Our target is an mRNA interferase from Bacilli, or possibly one domain of it, an enzyme of a kind that cuts messenger RNA. The site spans a helix near its C-terminus, the tail that follows, and neighbouring strands and loops.

Here is the target: MIKQADIVTVDFEPSKGHEIQKRRPALVMSRNEYNKSTPLIIVCPITSTQRNRPFLIPLKQPVKDGTLDKQSKVNTIQVYSLDSTKQGGRNVQVIGHLDDDEFYVIAQYLMQNFNFKF

We start from this three-helix minibinder of 71 residues: MIYDVSNPQDRKQIEAFLDLIGEAAVGVKGQEKIDVEAVRQKYKEKTGKDVSLEEIKALLERIAEEFKKNQ

Computed backbone of the complex, before any changes:
Amino acid sequence: MIKQADIVTVDFEPSKGHEIQKRRPALVMSRNEYNKSTPLIIVCPITSTQRNRPFLIPLKQPVKDGTLDKQSKVNTIQVYSLDSTKQGGRNVQVIGHLDDDEFYVIAQYLMQNFNFKF
Amino acid sequence: MIYDVSNPQDRKQIEAFLDLIGEAAVGVKGQEKIDVEAVRQKYKEKTGKDVSLEEIKALLERIAEEFKKNQ
Repeated sequence: MIKQADIVTVDFEPSKGHEIQKRRPALVMSRNEYNKSTPLIIVCPITSTQRNRPFLIPLKQPVKDGTLDKQSKVNTIQVYSLDSTKQGGRNVQVIGHLDDDEFYVIAQYLMQNFNFKF
Repeated sequence: MIYDVSNPQDRKQIEAFLDLIGEAAVGVKGQEKIDVEAVRQKYKEKTGKDVSLEEIKALLERIAEEFKKNQ
């Protein structure tokens, strides 16, 4: 259901008590087999900012949902492992999907940030 | 290092990295011991590169540290 290169909205910090839930867009980095066989997805958050940083990679086109805009960028120095099950309560919702070429360009930035050399 | 995403071998390396990320996350979340030799063999099968057990361990530990910060 949730696929690699999907853009999702997800509750990063489920609310408890007075705290407001922090629902944010994110890019799914983990492979389809991982997403199917574990209760987890691996994501990089997407932020809307005019700031340009080497690790903030702009999305080419905003997806149709209206959640993203022309300033939306994938934050490739933050990686999260999130419970994607209904019991996890993060309410993961797919709102778009990147084509392969765009996805792998972004994924290599994540790899570079870990100084991966193999 | 610059990767060409149209190059199948470079694409395989990116996917192998994403597999390592996933393995580290399962270890952190589930408190399960990672079978590092199995991870090493899967990496070799996917990329053709024979990375040492110590290098695989070091990378998995580094990735795990990032997940611990973000939980």

Every structure and binding outcome here comes from prediction, and nothing has been measured. Each candidate edits the binder, and is built from and compared with the best design so far.

We begin with p.Val26Leu, in the first helix, and predicted affinity increases. Valine touches target Tyr34; leucine keeps that contact and also reaches target Thr38, probably thanks to its extra length. We carry it forward.

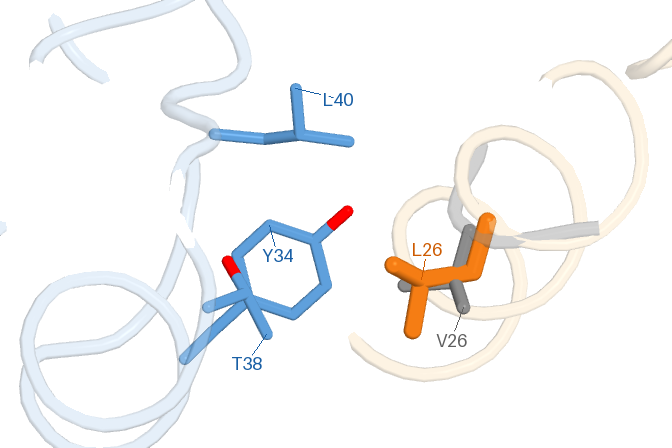
Here is p.Val26Leu by target Tyr34, Thr38 and Leu40, with the old side chain gray, the new orange and the target blue. Here and below, any dashes link polar atoms that lie close in one sampled model; a bond that most other predictions lack is treated as absent in the text.

Next come p.Met1Gln and p.Arg62Glu, and this candidate is superior by the score. Binder Gln1 makes a backbone hydrogen bond to target Gln112 that methionine does not hold steadily. In the third helix, Glu62 retains arginine's contact with target Phe114 and adds packing and a hydrogen bond to the backbone of target Asn115. Either edit could be responsible, and both stay.

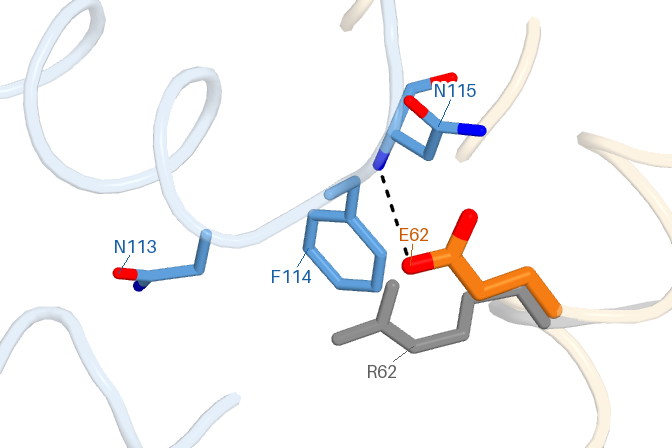
The edit p.Arg62Glu appears with target Asn113, Phe114 and Asn115.

With p.Glu15Phe, predicted affinity decreases sharply. This first-helix glutamate hydrogen-bonds to target Gln4 and Tyr104 and pairs with target Arg31. Phenylalanine offers neither the bonds nor the charge, which may be why no reliable complex emerges. We keep glutamate.

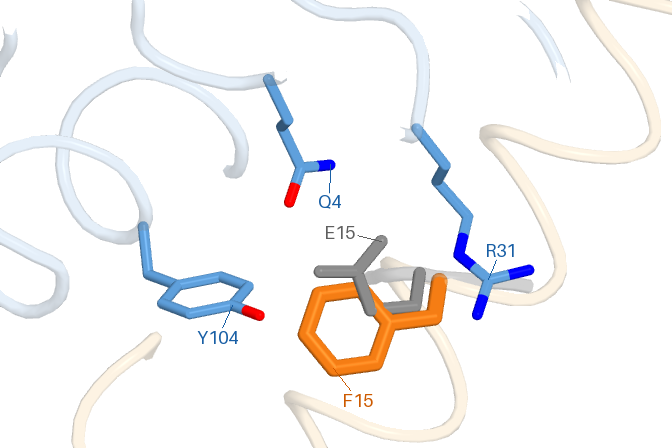
Overlaid on the earlier pose, p.Glu15Phe faces target Gln4, Arg31 and Tyr104.

Combining p.Phe17Tyr with p.Tyr43Leu is predicted to impair binding severely, and we drop both. Binder Phe17 nestles among target Leu110, Met111, Phe114 and Phe116, greasy surroundings where a hydroxyl may be unwelcome. Binder Tyr43, in the second helix, lies against the target's tail and bonds to its backbone, which leucine's side chain cannot do. The candidate's placement is uncertain, and we cannot divide the blame.

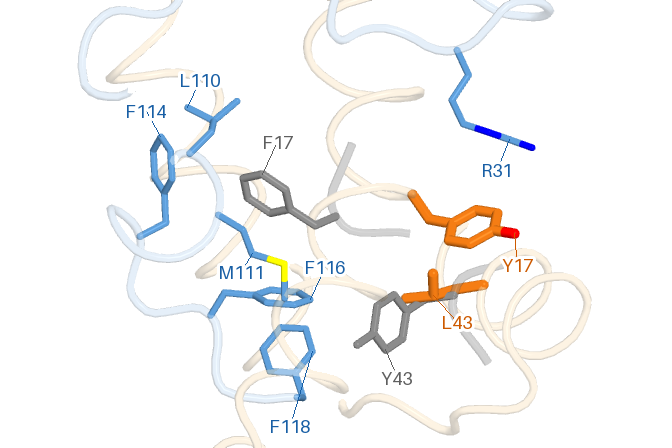
The earlier pose frames p.Phe17Tyr and p.Tyr43Leu with target Met111, Phe114, Phe116 and Phe118.

What about p.Leu20Gln with p.Gly22Arg? The pair is far inferior by the score and is discarded. Binder Leu20 ordinarily touches target Phe116, while the backbone of Gly22 bonds to target Tyr34. Glutamine may weaken the hydrophobic contact, or arginine may repel target Arg31, but there is no trustworthy pose to check.

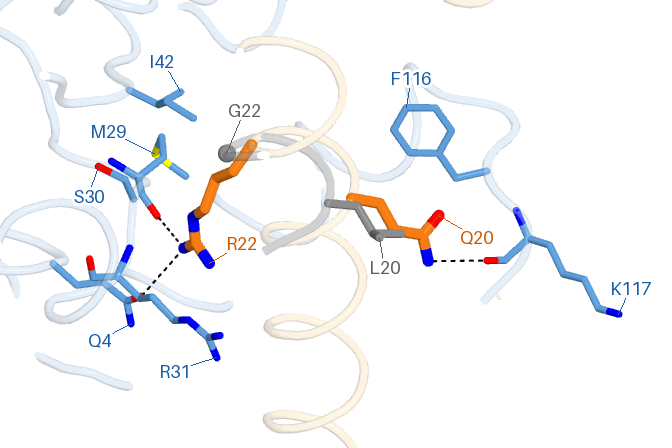
We see p.Gly22Arg and p.Leu20Gln with target Arg31, Ile42 and Phe116.

For p.Phe17Val with p.Leu18Gln, predicted affinity decreases steeply. Valine shrinks the side chain serving the target's hydrophobic cluster, and glutamine puts a polar group where leucine meets target Phe103. Both plausibly erode the interface core, though the new arrangement is unresolved. Neither is kept.

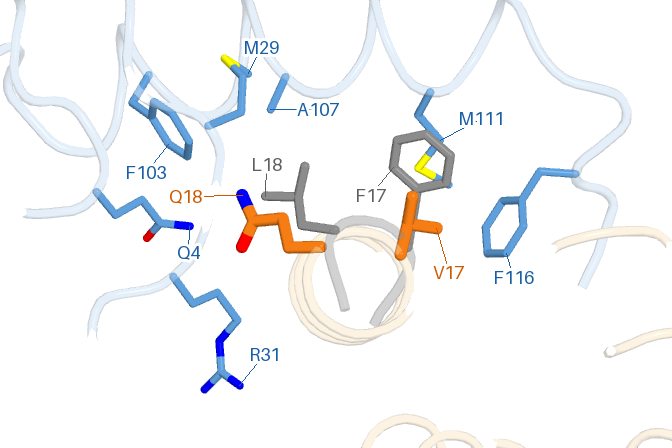
Superimposed on the earlier pose are p.Phe17Val and p.Leu18Gln, near target Phe103, Met111 and Phe116.

In the third helix, p.Glu66Val and p.Phe67Leu are together predicted to improve binding, and both go forward. Binder position 66 still touches target Phe114, now with a nonpolar side chain that may suit the ring better. Binder Leu67 keeps target Val79 and Tyr80 but gives up Ile42 and Ser81. Packing along the first helix also rearranges, so the gain has no single clear source.

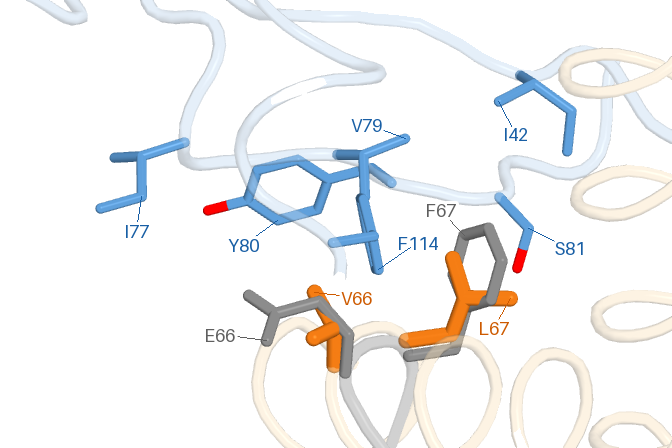
Target Val79, Tyr80 and Phe114 accompany p.Phe67Leu and p.Glu66Val.

Now take p.Gln31Phe with p.Leu59Ile: predicted affinity increases. The loop glutamine has no steady partner, whereas phenylalanine rests on target Pro39 and Leu40, plausibly extending the hydrophobic interface. Binder position 59 trades target Phe118 for Phe114 while holding Phe116. We adopt the pair without knowing each edit's share.

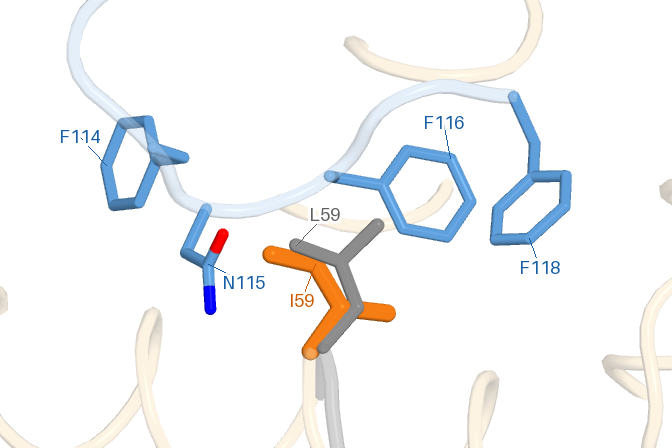
This view shows p.Leu59Ile among target Phe114, Asn115, Phe116 and Phe118.

The edits p.Gln1Ser and p.Lys49Arg leave predicted affinity about the same. Serine preserves the backbone bond to target Gln112. The loop arginine, unlike lysine, bonds to the backbones of target Lys117 and Phe118, but binder Gln13 and Tyr43 lose their bonds to that tail. It looks like an even exchange, and we keep neither edit.

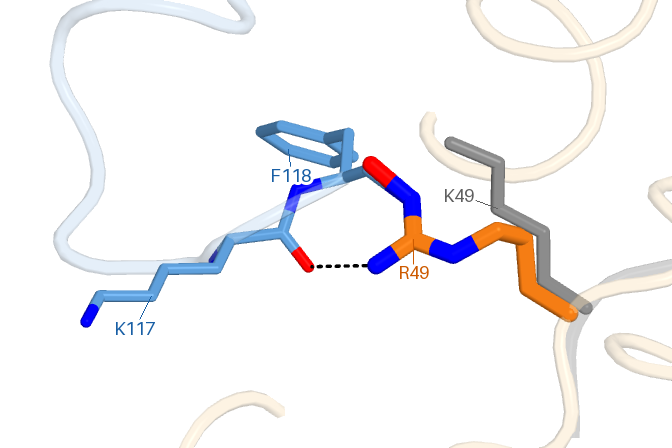
Beside p.Lys49Arg are target Lys117 and Phe118.

The candidate with p.Leu18Phe and p.Glu62Tyr is greatly inferior by the score, so we set it aside. The binder shifts: its residue 18 leaves target Met29 and Phe103 for Phe55 and Ile77, and its residue 62 loses hold of the tail. Perhaps the ring fits poorly in leucine's space, although the tyrosine could also contribute.

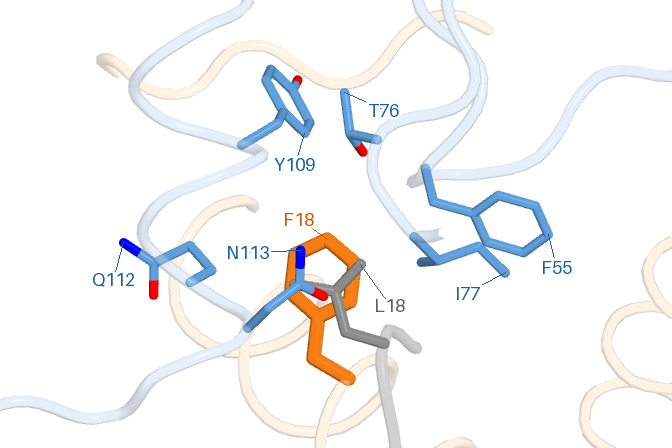
With the old binder laid onto the new pose, p.Leu18Phe appears near target Phe55 and Ile77.

On its own, p.Gln13Ile is predicted to impair binding badly, and glutamine stays. Isoleucine cannot reproduce its hydrogen bond to the backbone of target Phe118, and no dependable pose appears. Yet the Arg49 candidate loses that bond without harm, so the contacts explain this only partly.

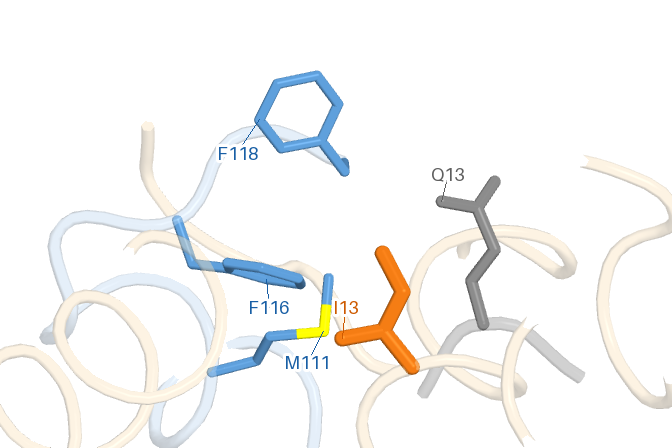
Set on the earlier pose, p.Gln13Ile is drawn with target Met111, Phe116 and Phe118.

With p.Gly22Glu, the candidate is level by the score. Glutamate retains the backbone bond to target Tyr34 and adds packing and a salt bridge with target Arg31, while binder Asp19 loses its packing on that arginine. There is evidently room for a side chain, but the changes may cancel. Glycine remains.

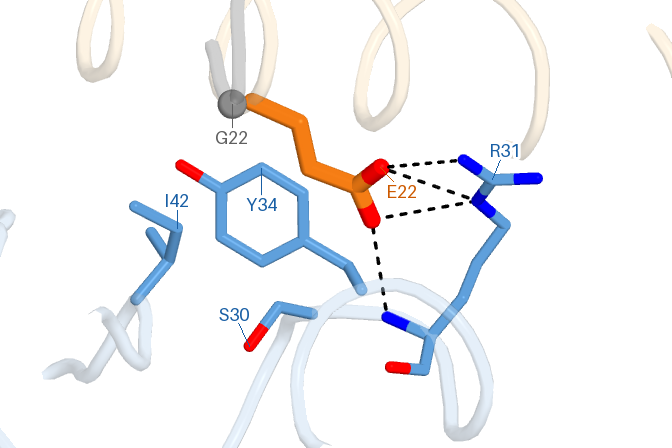
Target Ser30, Arg31, Tyr34 and Ile42 surround p.Gly22Glu.

Pair p.Gly22Leu with p.Ile59Lys, and predicted affinity decreases greatly. Leucine finds target Tyr34 and Ile42. Lysine bonds to the backbone of target Phe114, but brings charge against Phe116 and Phe118, and binder Glu62 loses target Asn115. Replacing isoleucine with a charge among those rings is a plausible cost, though leucine cannot be cleared. We reject both.

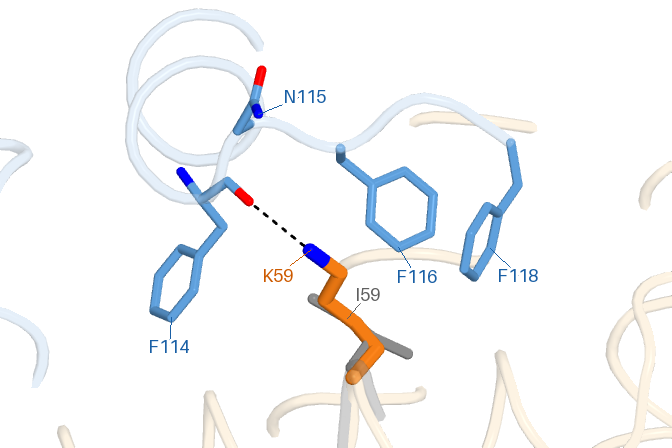
Here p.Ile59Lys sits with target Phe114, Asn115, Phe116 and Phe118.

Together, p.Gln13Phe and p.Glu15Tyr prove far inferior by the score and are left behind. Rings replace the binder's polar links to target Phe118, Gln4 and Tyr104, and the complex cannot be modelled with confidence. This echoes the single edits at both positions.

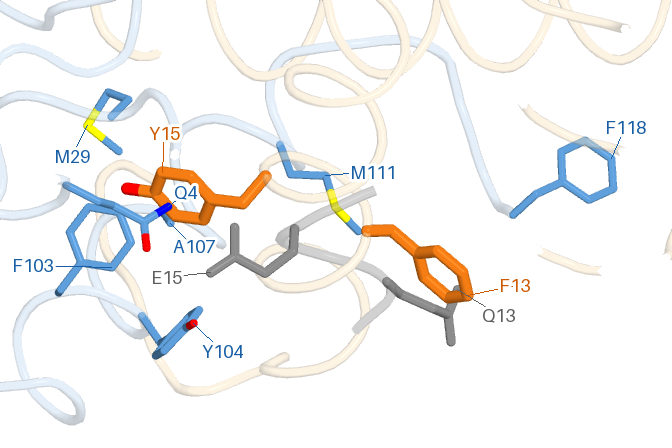
Mapped onto the earlier pose, p.Glu15Tyr and p.Gln13Phe appear with target Gln4, Tyr104 and Phe118.

Near the N-terminus, p.Tyr3Leu is predicted to leave binding essentially unchanged. Leucine touches target Gln108 and Met111 just as tyrosine does, suggesting the ring is dispensable, while contacts with the target's tail reshuffle. We stay with tyrosine.

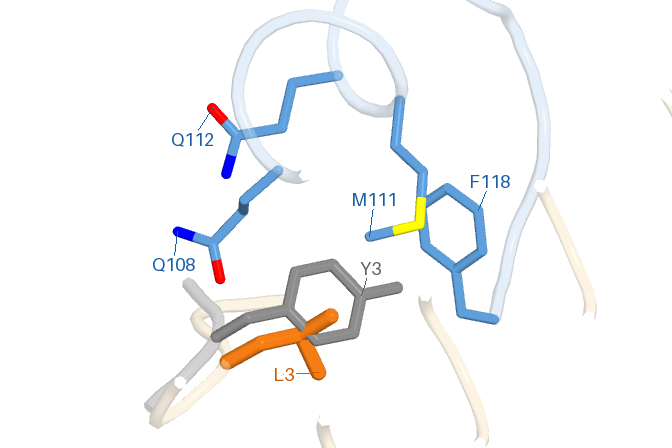
We see p.Tyr3Leu alongside target Gln108 and Met111.

After p.Ile56Met, predicted affinity holds roughly steady. Neither side chain at this third-helix position consistently touches the target, which probably explains the indifference. The edit is not retained.

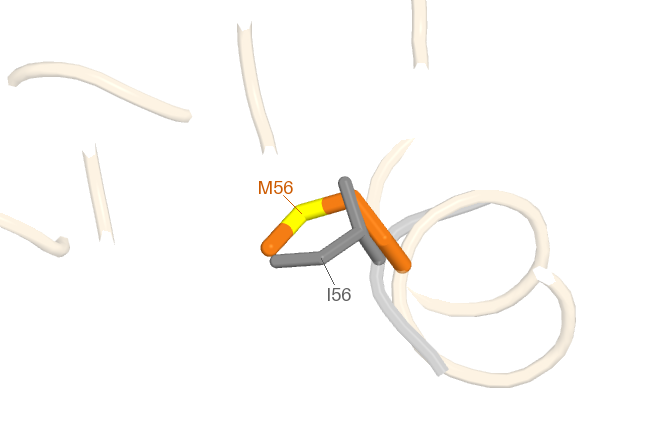
The edit p.Ile56Met has no target residue close enough to draw.

The candidate carrying p.Ala64Val is comparable by the score. Alanine and valine both lack a lasting target contact, so the added bulk seems to offer the interface little. Alanine stays.

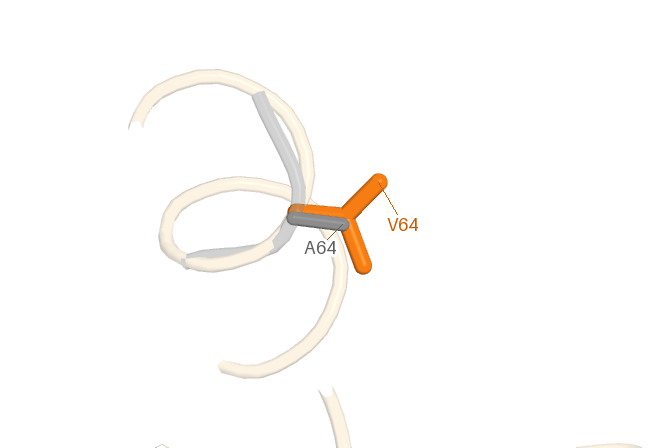
This is p.Ala64Val, with no target residue within drawing distance.

Introducing p.Val5Ile and p.Ala25Gln is predicted to impair binding heavily. Binder Val5 rests on target Tyr104 and Val105, while binder Ala25 just grazes target Tyr34, Leu40, Ile42 and Ser81. Either enlargement might crowd the interface, but without a credible pose that remains a guess. We take neither.

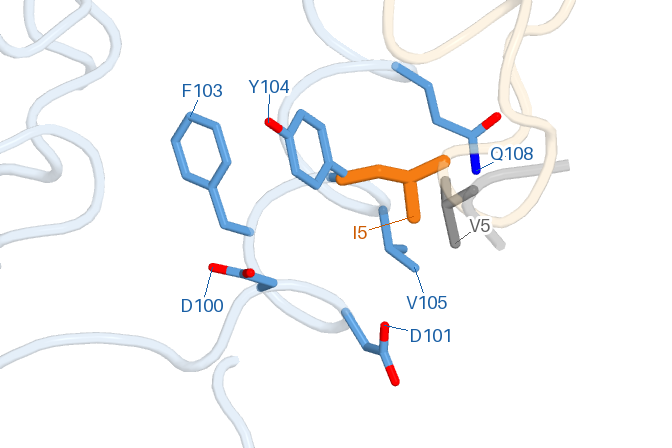
Placed on the earlier pose, p.Val5Ile is shown with target Tyr104, Val105 and Gln108.

With p.Tyr3Arg and p.Ile63Val, predicted affinity barely moves. Binder residue 3 swaps its packing on target Gln108 and Met111 for a backbone bond to Gln108, and valine maintains isoleucine's contact with target Phe114. Both positions seem accommodating, but the edits are not adopted.

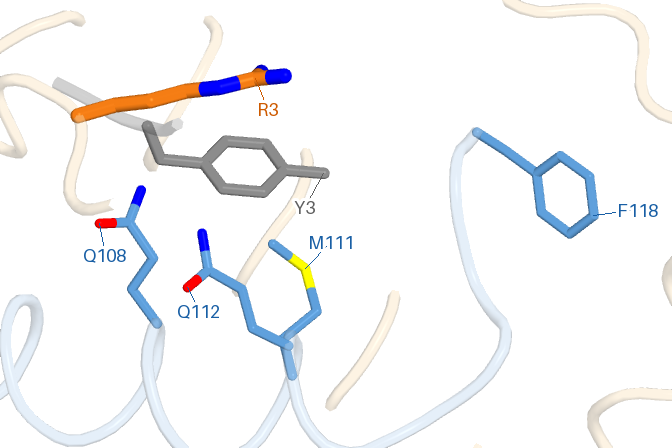
Target Gln108, Met111 and Gln112 are drawn around p.Tyr3Arg.

The best design overall, then, carries p.Met1Gln, p.Val26Leu, p.Gln31Phe, p.Leu59Ile, p.Arg62Glu, p.Glu66Val and p.Phe67Leu. It is far superior to the start by the score, and its interface is confidently predicted.

Its sequence is: QIYDVSNPQDRKQIEAFLDLIGEAALGVKGFEKIDVEAVRQKYKEKTGKDVSLEEIKAILEEIAEVLKKNQ

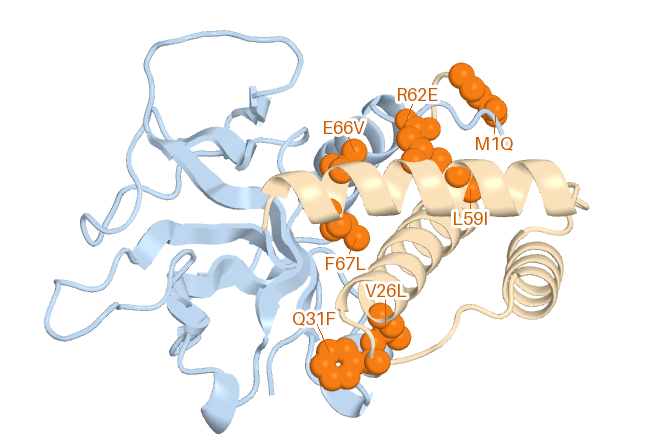
The whole complex shows the target in pale blue, the binder in pale orange and the changed side chains as orange spheres.

So what does this target want? The predictions favor a hydrophobic core, with binder Phe17, Leu18, Leu20 and Ile21 covering target Phe103, Leu110, Met111 and the tail, and aliphatic side chains at binder positions 59, 63 and 66 around target Phe114. At the edge, they favor binder Leu26 against target Tyr34 and Thr38, the only gain traced to a single edit. Binder Phe31, Glu62 and Leu67 each have support as part of a pair.

Around that core, the predictions favor keeping binder Gln13 by the target's tail and binder Glu15 by target Gln4, Arg31 and Tyr104, and avoiding hydrophobic replacements for either. Less directly, paired edits caution against polarity or size changes at binder positions 17 and 18, polarity at 20, charge at 59 and extra bulk at 5 or 25. And a new hydrogen bond or salt bridge may bring no predicted gain when existing contacts give way to it.